# Editing an antibody Fv against a molybdopterin synthase subunit

The target is the molybdopterin synthase sulfur carrier subunit from a Thermoproteota archaeon.

Target sequence: MMKVKVKFFSVLRDAAGVKEALVELRDGAKVSELLEELYFRWPKLRDERDVIVLVNGKPSSSLELKEGDEVALIPPVSGG

Starting Fv, numbered sequentially along its heavy (H:) and light (L:) chains: VH: QVQLVQSGAEVKKPGASVKVSCKASGYTFTTYYLSWVRQAPGQGLEWMGVIFTPDDTRYAQKLQGRVTMTTDTSTSTAYMELRSLRSDDTAVYYCARPPVGDSNVWGQGTTVTVSS VL: DIQMTQSPSSLSASVGDRVTITCRASEDIEIFVSWYQQKPGKAPKLLIYAADSLQTGVPSRFSGSGSGTDFTLTISSLQPEDFATYYCQQRTNQITFGQGTKLEIK

Backbone model:
Amino acid sequence: MMKVKVKFFSVLRDAAGVKEALVELRDGAKVSELLEELYFRWPKLRDERDVIVLVNGKPSSSLELKEGDEVALIPPVSGG
Amino acid sequence: QVQLVQSGAEVKKPGASVKVSCKASGYTFTTYYLSWVRQAPGQGLEWMGVIFTPDDTRYAQKLQGRVTMTTDTSTSTAYMELRSLRSDDTAVYYCARPPVGDSNVWGQGTTVTVSS
Amino acid sequence: DIQMTQSPSSLSASVGDRVTITCRASEDIEIFVSWYQQKPGKAPKLLIYAADSLQTGVPSRFSGSGSGTDFTLTISSLQPEDFATYYCQQRTNQITFGQGTKLEIK
């Protein structure tokens, strides 16, 4: 098992009701598995389209996560 | 190792309530949520709800108003109470932790029989 | 609630057969589907999560596929121990199971 720290920014903080969370995942879990856990825990997060995911400050939705990774969820910049 | 051990079988009359316990061990109880699932004889699995924290629960719409899920962190125990029992509440009740590194972390099941 | 319609309800197959079970969601659930195996008198056992990811310790003859609304569980070469009932499950803001597929081995 591994734990990752998730930080929510802007309207995603309101959707989650917290600024950050510690999430436990299987070893080698992908970002998509993390997103499933987050969306189940905080379904309102799915109301935001095209959420930007940064793992240790780098964009990626395909990286395998590891113990102690810091994952930031950031709403996209709206053009409208 | 992660284990979920449930309370024993219960026989109830219609209109009564039942409270099933689920004692967790092998992990820090407060770090992960628990879900409750039931299965009537010869039927499929039915999700009942989830408790994330003592103040944060989500129930299946079908059971809203009749079910309460609670925890006691001092004993690492989760509880599911179902009120106003009917004969179609006869089922095996499971607590489950979603797979988090360990496979198939489900309680052994608790049989609840509702009969007049 | 999102409904999960599973097909077929039951089937009989021989050891060595390729078996396919399908599950259709009433709305787009991306890849948030799991598959469980349940033997009589036992709690369900997770096989597949995130539509196509194999749970640790599950034989590689099990595979999953799909996204959106249509999902499939495949057993590539059926073994005697695969006699069980299989359920798909979605989890978006609620959890919903399919009605189950009973697999009988001839």

All structures and outcomes described here are computed predictions, and none has been measured in an experiment.

## H:Pro98Leu/H:Val100Ser

What H:Pro98Leu/H:Val100Ser is predicted to do to binding is strengthen it. In CDR-H3, H:Val100 rests against target Leu25, whereas serine hydrogen-bonds to target Glu33. Position H:98 makes no lasting contact with either side chain. A hydroxyl suits the acidic partner, but removing proline may also relax the loop, so neither edit can take sole credit. This mutant becomes the best design so far.

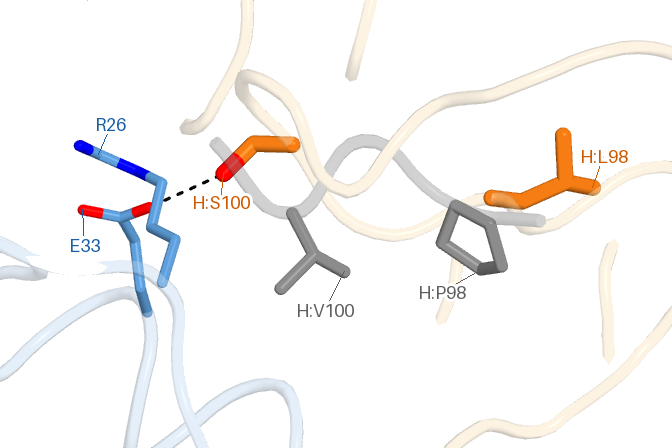
H:Pro98Leu/H:Val100Ser near target Arg26 and Glu33, with the old binder overlaid on the new pose, old side chains gray, new ones orange and target residues blue. The close-ups each come from a single predicted structure, whose polar contacts are dashed; only those that persist from model to model count as bonds in the text.

## L:Glu30Asp

What L:Glu30Asp produces is weaker predicted binding. The CDR-L1 glutamate forms a salt bridge with target Arg46, while aspartate has no stable partner. The charge is the same, so the likely problem is reach: aspartate is one methylene shorter. Glutamate stays.

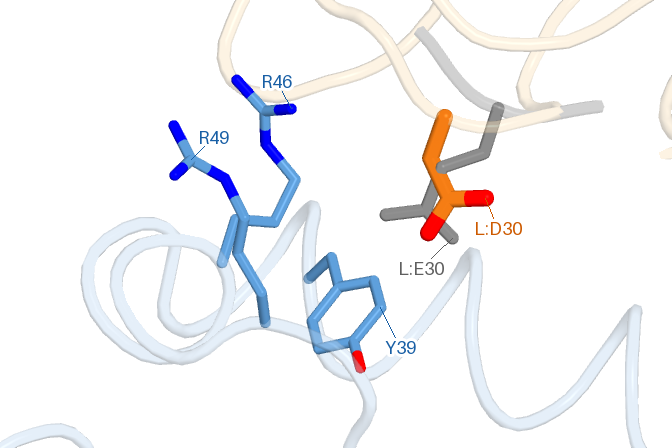
L:Glu30Asp beside target Tyr39, Arg46 and Arg49.

## L:Phe32Tyr

When L:Phe32Tyr is introduced into the best design so far, modelled binding is greatly weakened. Either ring at this CDR-L1 position lies against target Glu36 and Tyr39, so the contacts do not explain the loss. The added hydroxyl may be costly to bury. The edit is dropped.

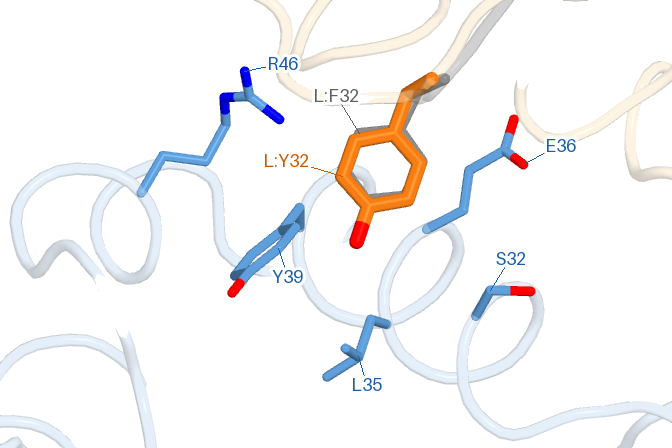
L:Phe32Tyr among target Ser32, Leu35, Glu36, Tyr39 and Arg46.

## H:Thr31Tyr/L:Thr92Ser

The H:Thr31Tyr/L:Thr92Ser mutant is expected to bind more weakly than the best design so far. In CDR-H1, H:31 shifts its packing from target Glu24 to Lys3. In CDR-L3, L:92 trades a backbone-to-backbone hydrogen bond with target Phe40 for a hydrogen bond to Arg46.

Elsewhere, H:Arg58 loses its bond to the Phe40 backbone and approaches the like charge of target Arg41, while L:Tyr49 and L:Asn93 stop packing against target Glu33 and Pro43, respectively. This suggests a shifted pose, which either edit could cause. Neither is kept.

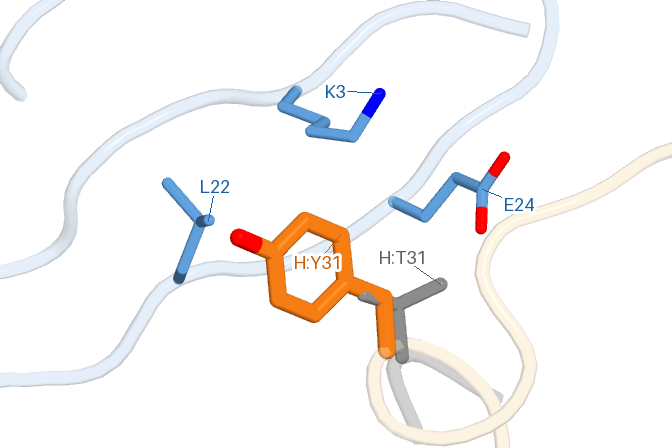
H:Thr31Tyr near target Lys3, Leu22 and Glu24, with the old binder overlaid on the new pose.

## H:Gly101Val/L:Ser53Asp

The predicted effect of H:Gly101Val/L:Ser53Asp on binding is to weaken it sharply. Valine in CDR-H3 presses against target Arg26, which glycine only grazes, and L:53 in CDR-L2 loses its faint contact with target Lys30. Valine may strain a loop shaped around glycine, or aspartate may be unwelcome near an acidic surface; the pair does not separate these possibilities. Both edits are discarded.

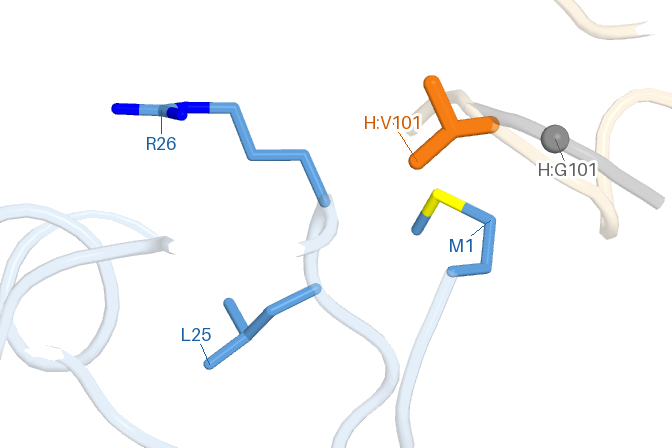
H:Gly101Val near target Met1, Leu25 and Arg26, with the old binder overlaid on the new pose.

## L:Ile95Val

L:Ile95Val produces essentially unaltered binding in the prediction. Both branched, nonpolar side chains at this CDR-L3 position sit against target Phe40, so isoleucine's extra carbon appears dispensable. With nothing gained, isoleucine remains.

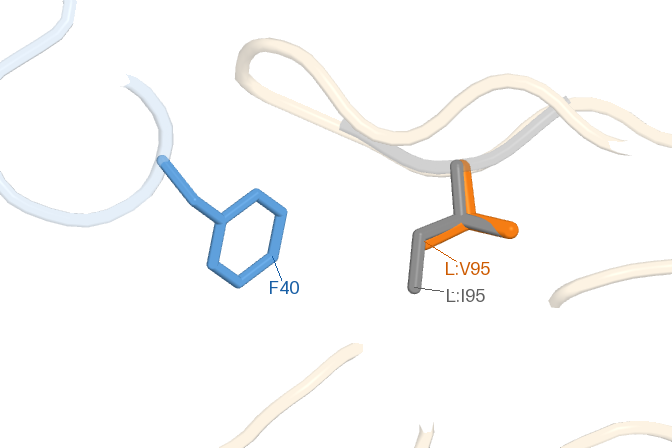
L:Ile95Val beside target Phe40.

## H:Val50Ile

When H:Val50Ile enters the best design so far, predicted binding falls steeply. The CDR-H2 valine contacts target Phe40, but the mutant cannot be placed reliably on the target, leaving no new contacts to inspect. One plausible reading is that this side of the ring has no room for another carbon. Valine is retained.

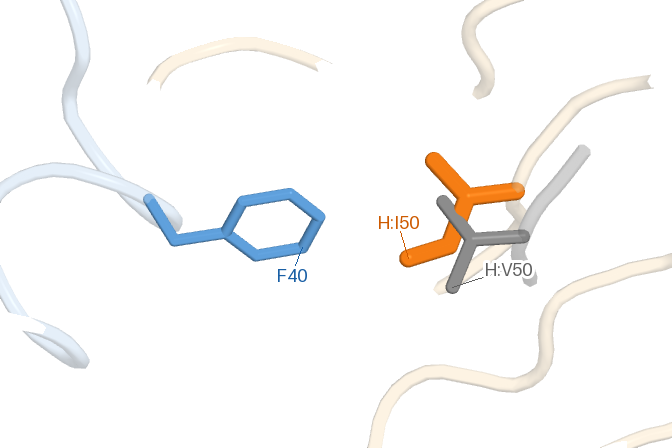
H:Val50Ile beside target Phe40.

## H:Tyr32Leu

The H:Tyr32Leu mutant is expected to bind on par with the best design so far. The CDR-H1 tyrosine leans on target Met1, while leucine finds no persistent contact, and neighbouring H:Tyr33 loses its packing against target Phe40. These contacts seem to contribute little here, or their loss is offset. The edit is not carried forward.

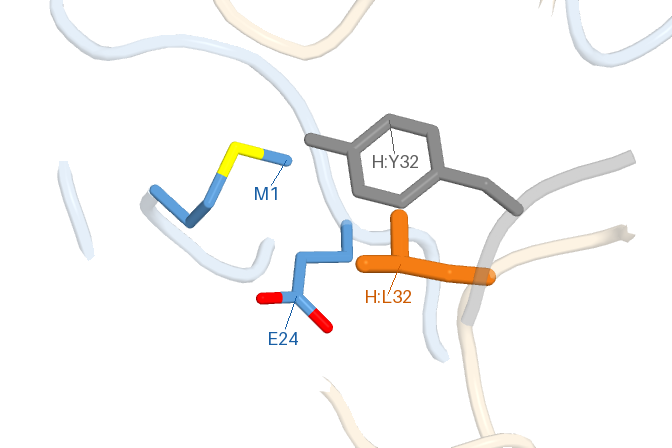
H:Tyr32Leu near target Met1 and Glu24.

## L:Arg91Thr

What L:Arg91Thr does to computed binding is weaken it severely. The CDR-L3 arginine forms salt bridges with target Glu36 and Glu37 and lies along Glu36 and Phe40. With threonine, no dependable pose emerges. A short, neutral side chain probably replaces neither the charge pairing nor the packing, and arginine stays.

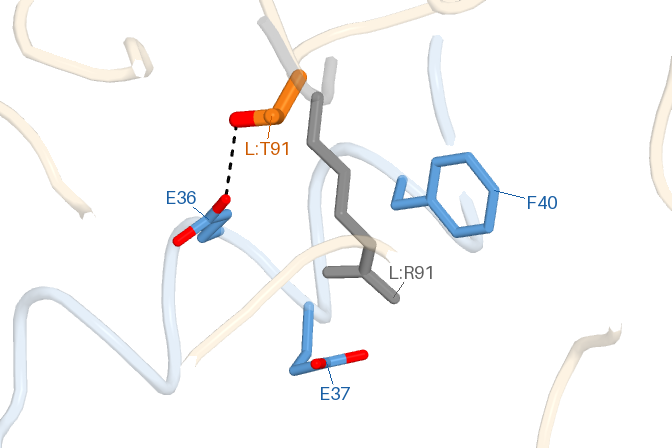
L:Arg91Thr with target Glu36, Glu37 and Phe40.

## H:Arg58Leu

What H:Arg58Leu produces is much weaker predicted binding. Arginine in CDR-H2 hydrogen-bonds to the backbone of target Phe40, which a leucine side chain cannot do. That loss is a reasonable suspect, although the mutant's placement is too uncertain to confirm it. The edit is rejected.

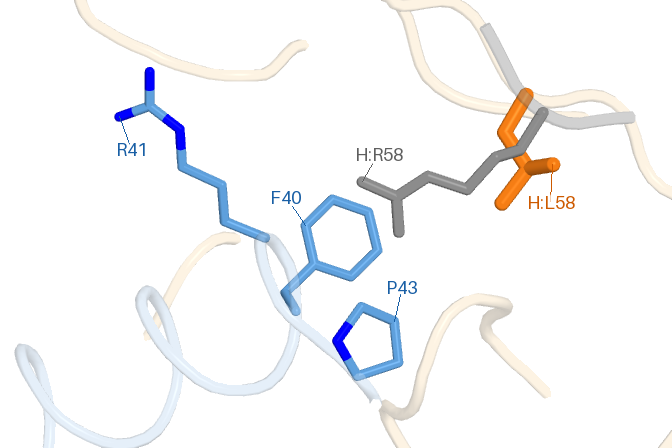
H:Arg58Leu with target Phe40, Arg41 and Pro43.

## H:Thr31Asp

When H:Thr31Asp is introduced, modelled binding improves. The CDR-H1 threonine rests on target Glu24; aspartate instead packs against target Lys3 and forms a salt bridge with it. The attraction apparently outweighs repulsion from nearby Glu24. Tyrosine also reaches Lys3 in the earlier double mutant but offers no opposite charge. Aspartate joins the best design so far.

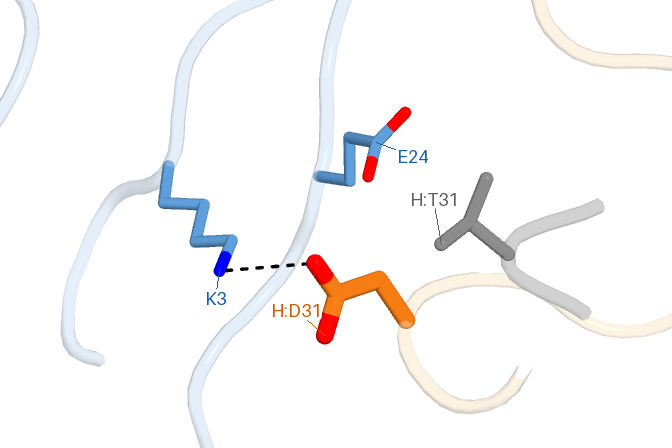
H:Thr31Asp near target Lys3 and Glu24.

## L:Gln94Thr

The L:Gln94Thr mutant is predicted to show weaker binding than the best design so far. Both residues merely brush target Phe40, so the contacts offer no explanation. Threonine's branching near the backbone might disturb CDR-L3. Glutamine is kept.

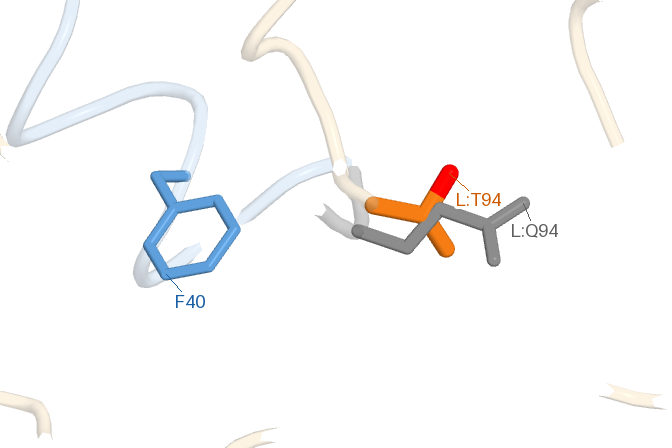
L:Gln94Thr near target Phe40.

## L:Phe32His

The computed effect of L:Phe32His is to weaken binding greatly. Histidine in CDR-L1 keeps phenylalanine's contact with target Glu36 but loses Tyr39. The salt bridges from H:Asp56 to target Arg41 and from L:Glu30 to target Arg46 also vanish, as does the packing of L:Arg91 against Glu36, although H:Tyr32 gains contact with target Glu24. Together with the tyrosine result, this suggests a need for a wholly nonpolar ring. Phenylalanine stays.

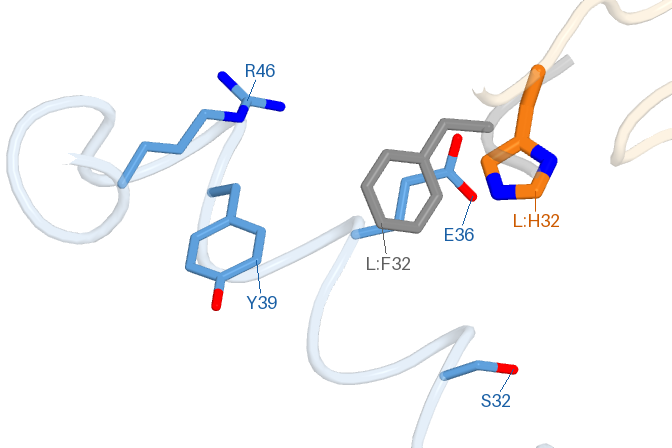
L:Phe32His among target Ser32, Glu36, Tyr39 and Arg46.

## H:Pro99Gly

What H:Pro99Gly produces is tighter predicted binding. The CDR-H3 proline skims target Met1 and Glu37, and glycine skims only Glu37. The gains lie nearby, where H:Tyr32 now packs against target Glu24 and H:Ser100 against target Glu33. A more flexible backbone may let these residues settle onto the surface. The edit is carried forward.

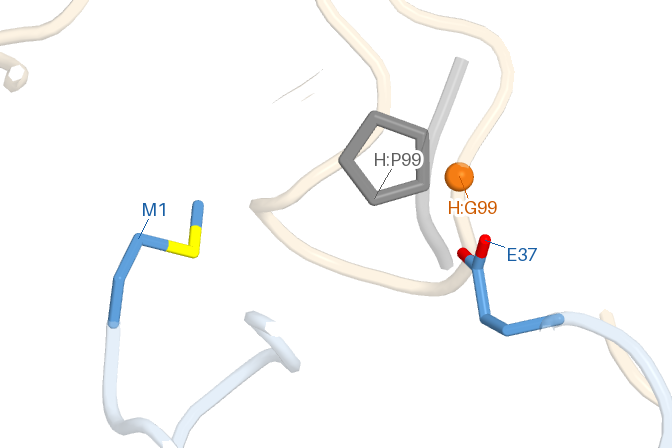
H:Pro99Gly near target Met1 and Glu37.

## H:Thr57Ile

When H:Thr57Ile is introduced into the best design so far, predicted binding is left essentially unchanged. Neither side chain at this CDR-H2 position consistently meets the target, which probably explains why the change in polarity matters little. Threonine remains.

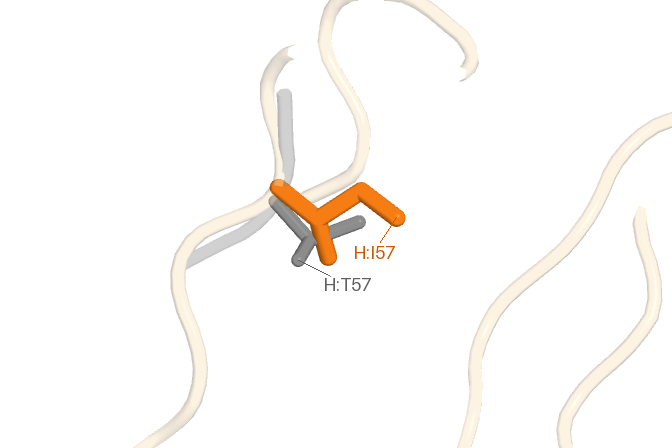
H:Thr57Ile, with no target residue close enough to be drawn.

## L:Glu30Ile

The L:Glu30Ile mutant is expected to bind far more weakly than the best design so far. Isoleucine gives up the CDR-L1 salt bridge to target Arg46 for a glancing contact with Tyr39. Across the interface, H:Asp31 and H:Phe52 lose packing against target Lys3 and Phe40, respectively, and H:Tyr33 loses its hydrogen bond to target Glu37 while gaining contact with Arg41. Alongside the aspartate result, this implies that both charge and length matter at L:30. Glutamate is retained.

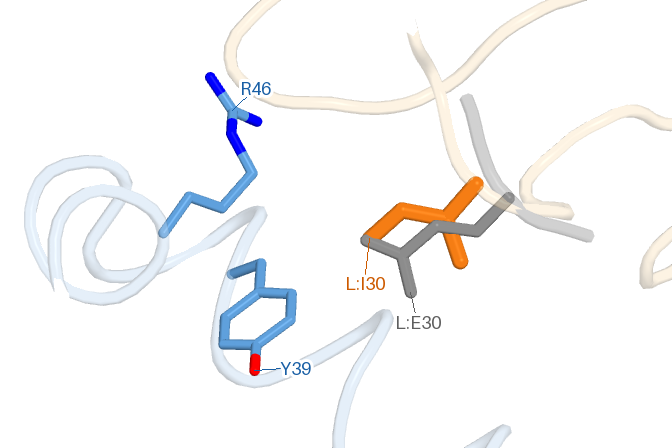
L:Glu30Ile beside target Tyr39 and Arg46.

## H:Thr31Asp/H:Pro98Leu/H:Pro99Gly/H:Val100Ser

The best design overall carries H:Thr31Asp/H:Pro98Leu/H:Pro99Gly/H:Val100Ser and the original light chain. It is predicted to bind far better than the starting Fv, and its interface is modelled with confidence.

Final sequence: VH: QVQLVQSGAEVKKPGASVKVSCKASGYTFTDYYLSWVRQAPGQGLEWMGVIFTPDDTRYAQKLQGRVTMTTDTSTSTAYMELRSLRSDDTAVYYCARLGSGDSNVWGQGTTVTVSS VL: DIQMTQSPSSLSASVGDRVTITCRASEDIEIFVSWYQQKPGKAPKLLIYAADSLQTGVPSRFSGSGSGTDFTLTISSLQPEDFATYYCQQRTNQITFGQGTKLEIK

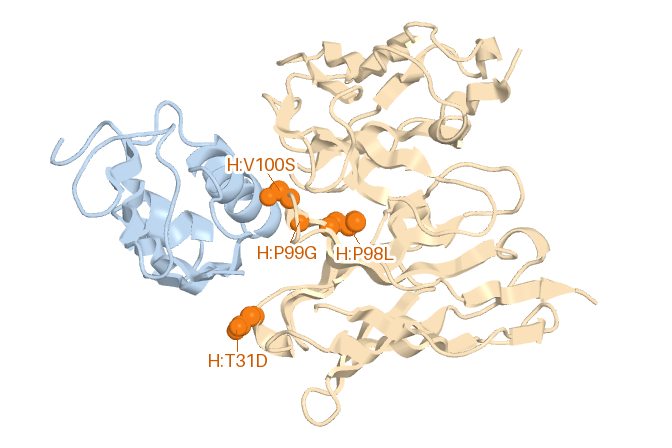
The final complex, with the target pale blue, the binder pale orange and the side chains that differ from the start as orange spheres.

## What the predictions favor

The predictions favor a binder that surrounds target Phe40 with aromatic and aliphatic side chains, here H:Tyr33, H:Val50, H:Phe52 and L:Ile95. Size matters unevenly: L:95 accepts valine or isoleucine, whereas H:50 strongly prefers valine. At L:32, phenylalanine suits target Glu36 and Tyr39 much better than tyrosine or histidine does.

Around this core, they favor complementary charges with enough reach: L:Arg91 for target Glu36 and Glu37, L:Glu30 for Arg46, and H:Asp31 for Lys3. The final model also pairs H:Asp56 with target Arg41 and H:Arg97 with Glu24, though neither binder position is tested by an edit. H:Arg58 and the backbone of L:Thr92 hydrogen-bond to the target's main chain at Phe40. In CDR-H3, glycine is favored at H:99, as is the combination of H:Leu98 and H:Ser100, whose hydroxyl meets target Glu33.

The changes to avoid, on these predictions, are shortening or neutralizing L:Glu30, adding polarity to the L:Phe32 ring, enlarging H:Val50, and replacing L:Arg91 or H:Arg58 with shorter, neutral residues. Threonine at L:94 is also disfavored, as are the pairs H:Thr31Tyr/L:Thr92Ser and H:Gly101Val/L:Ser53Asp.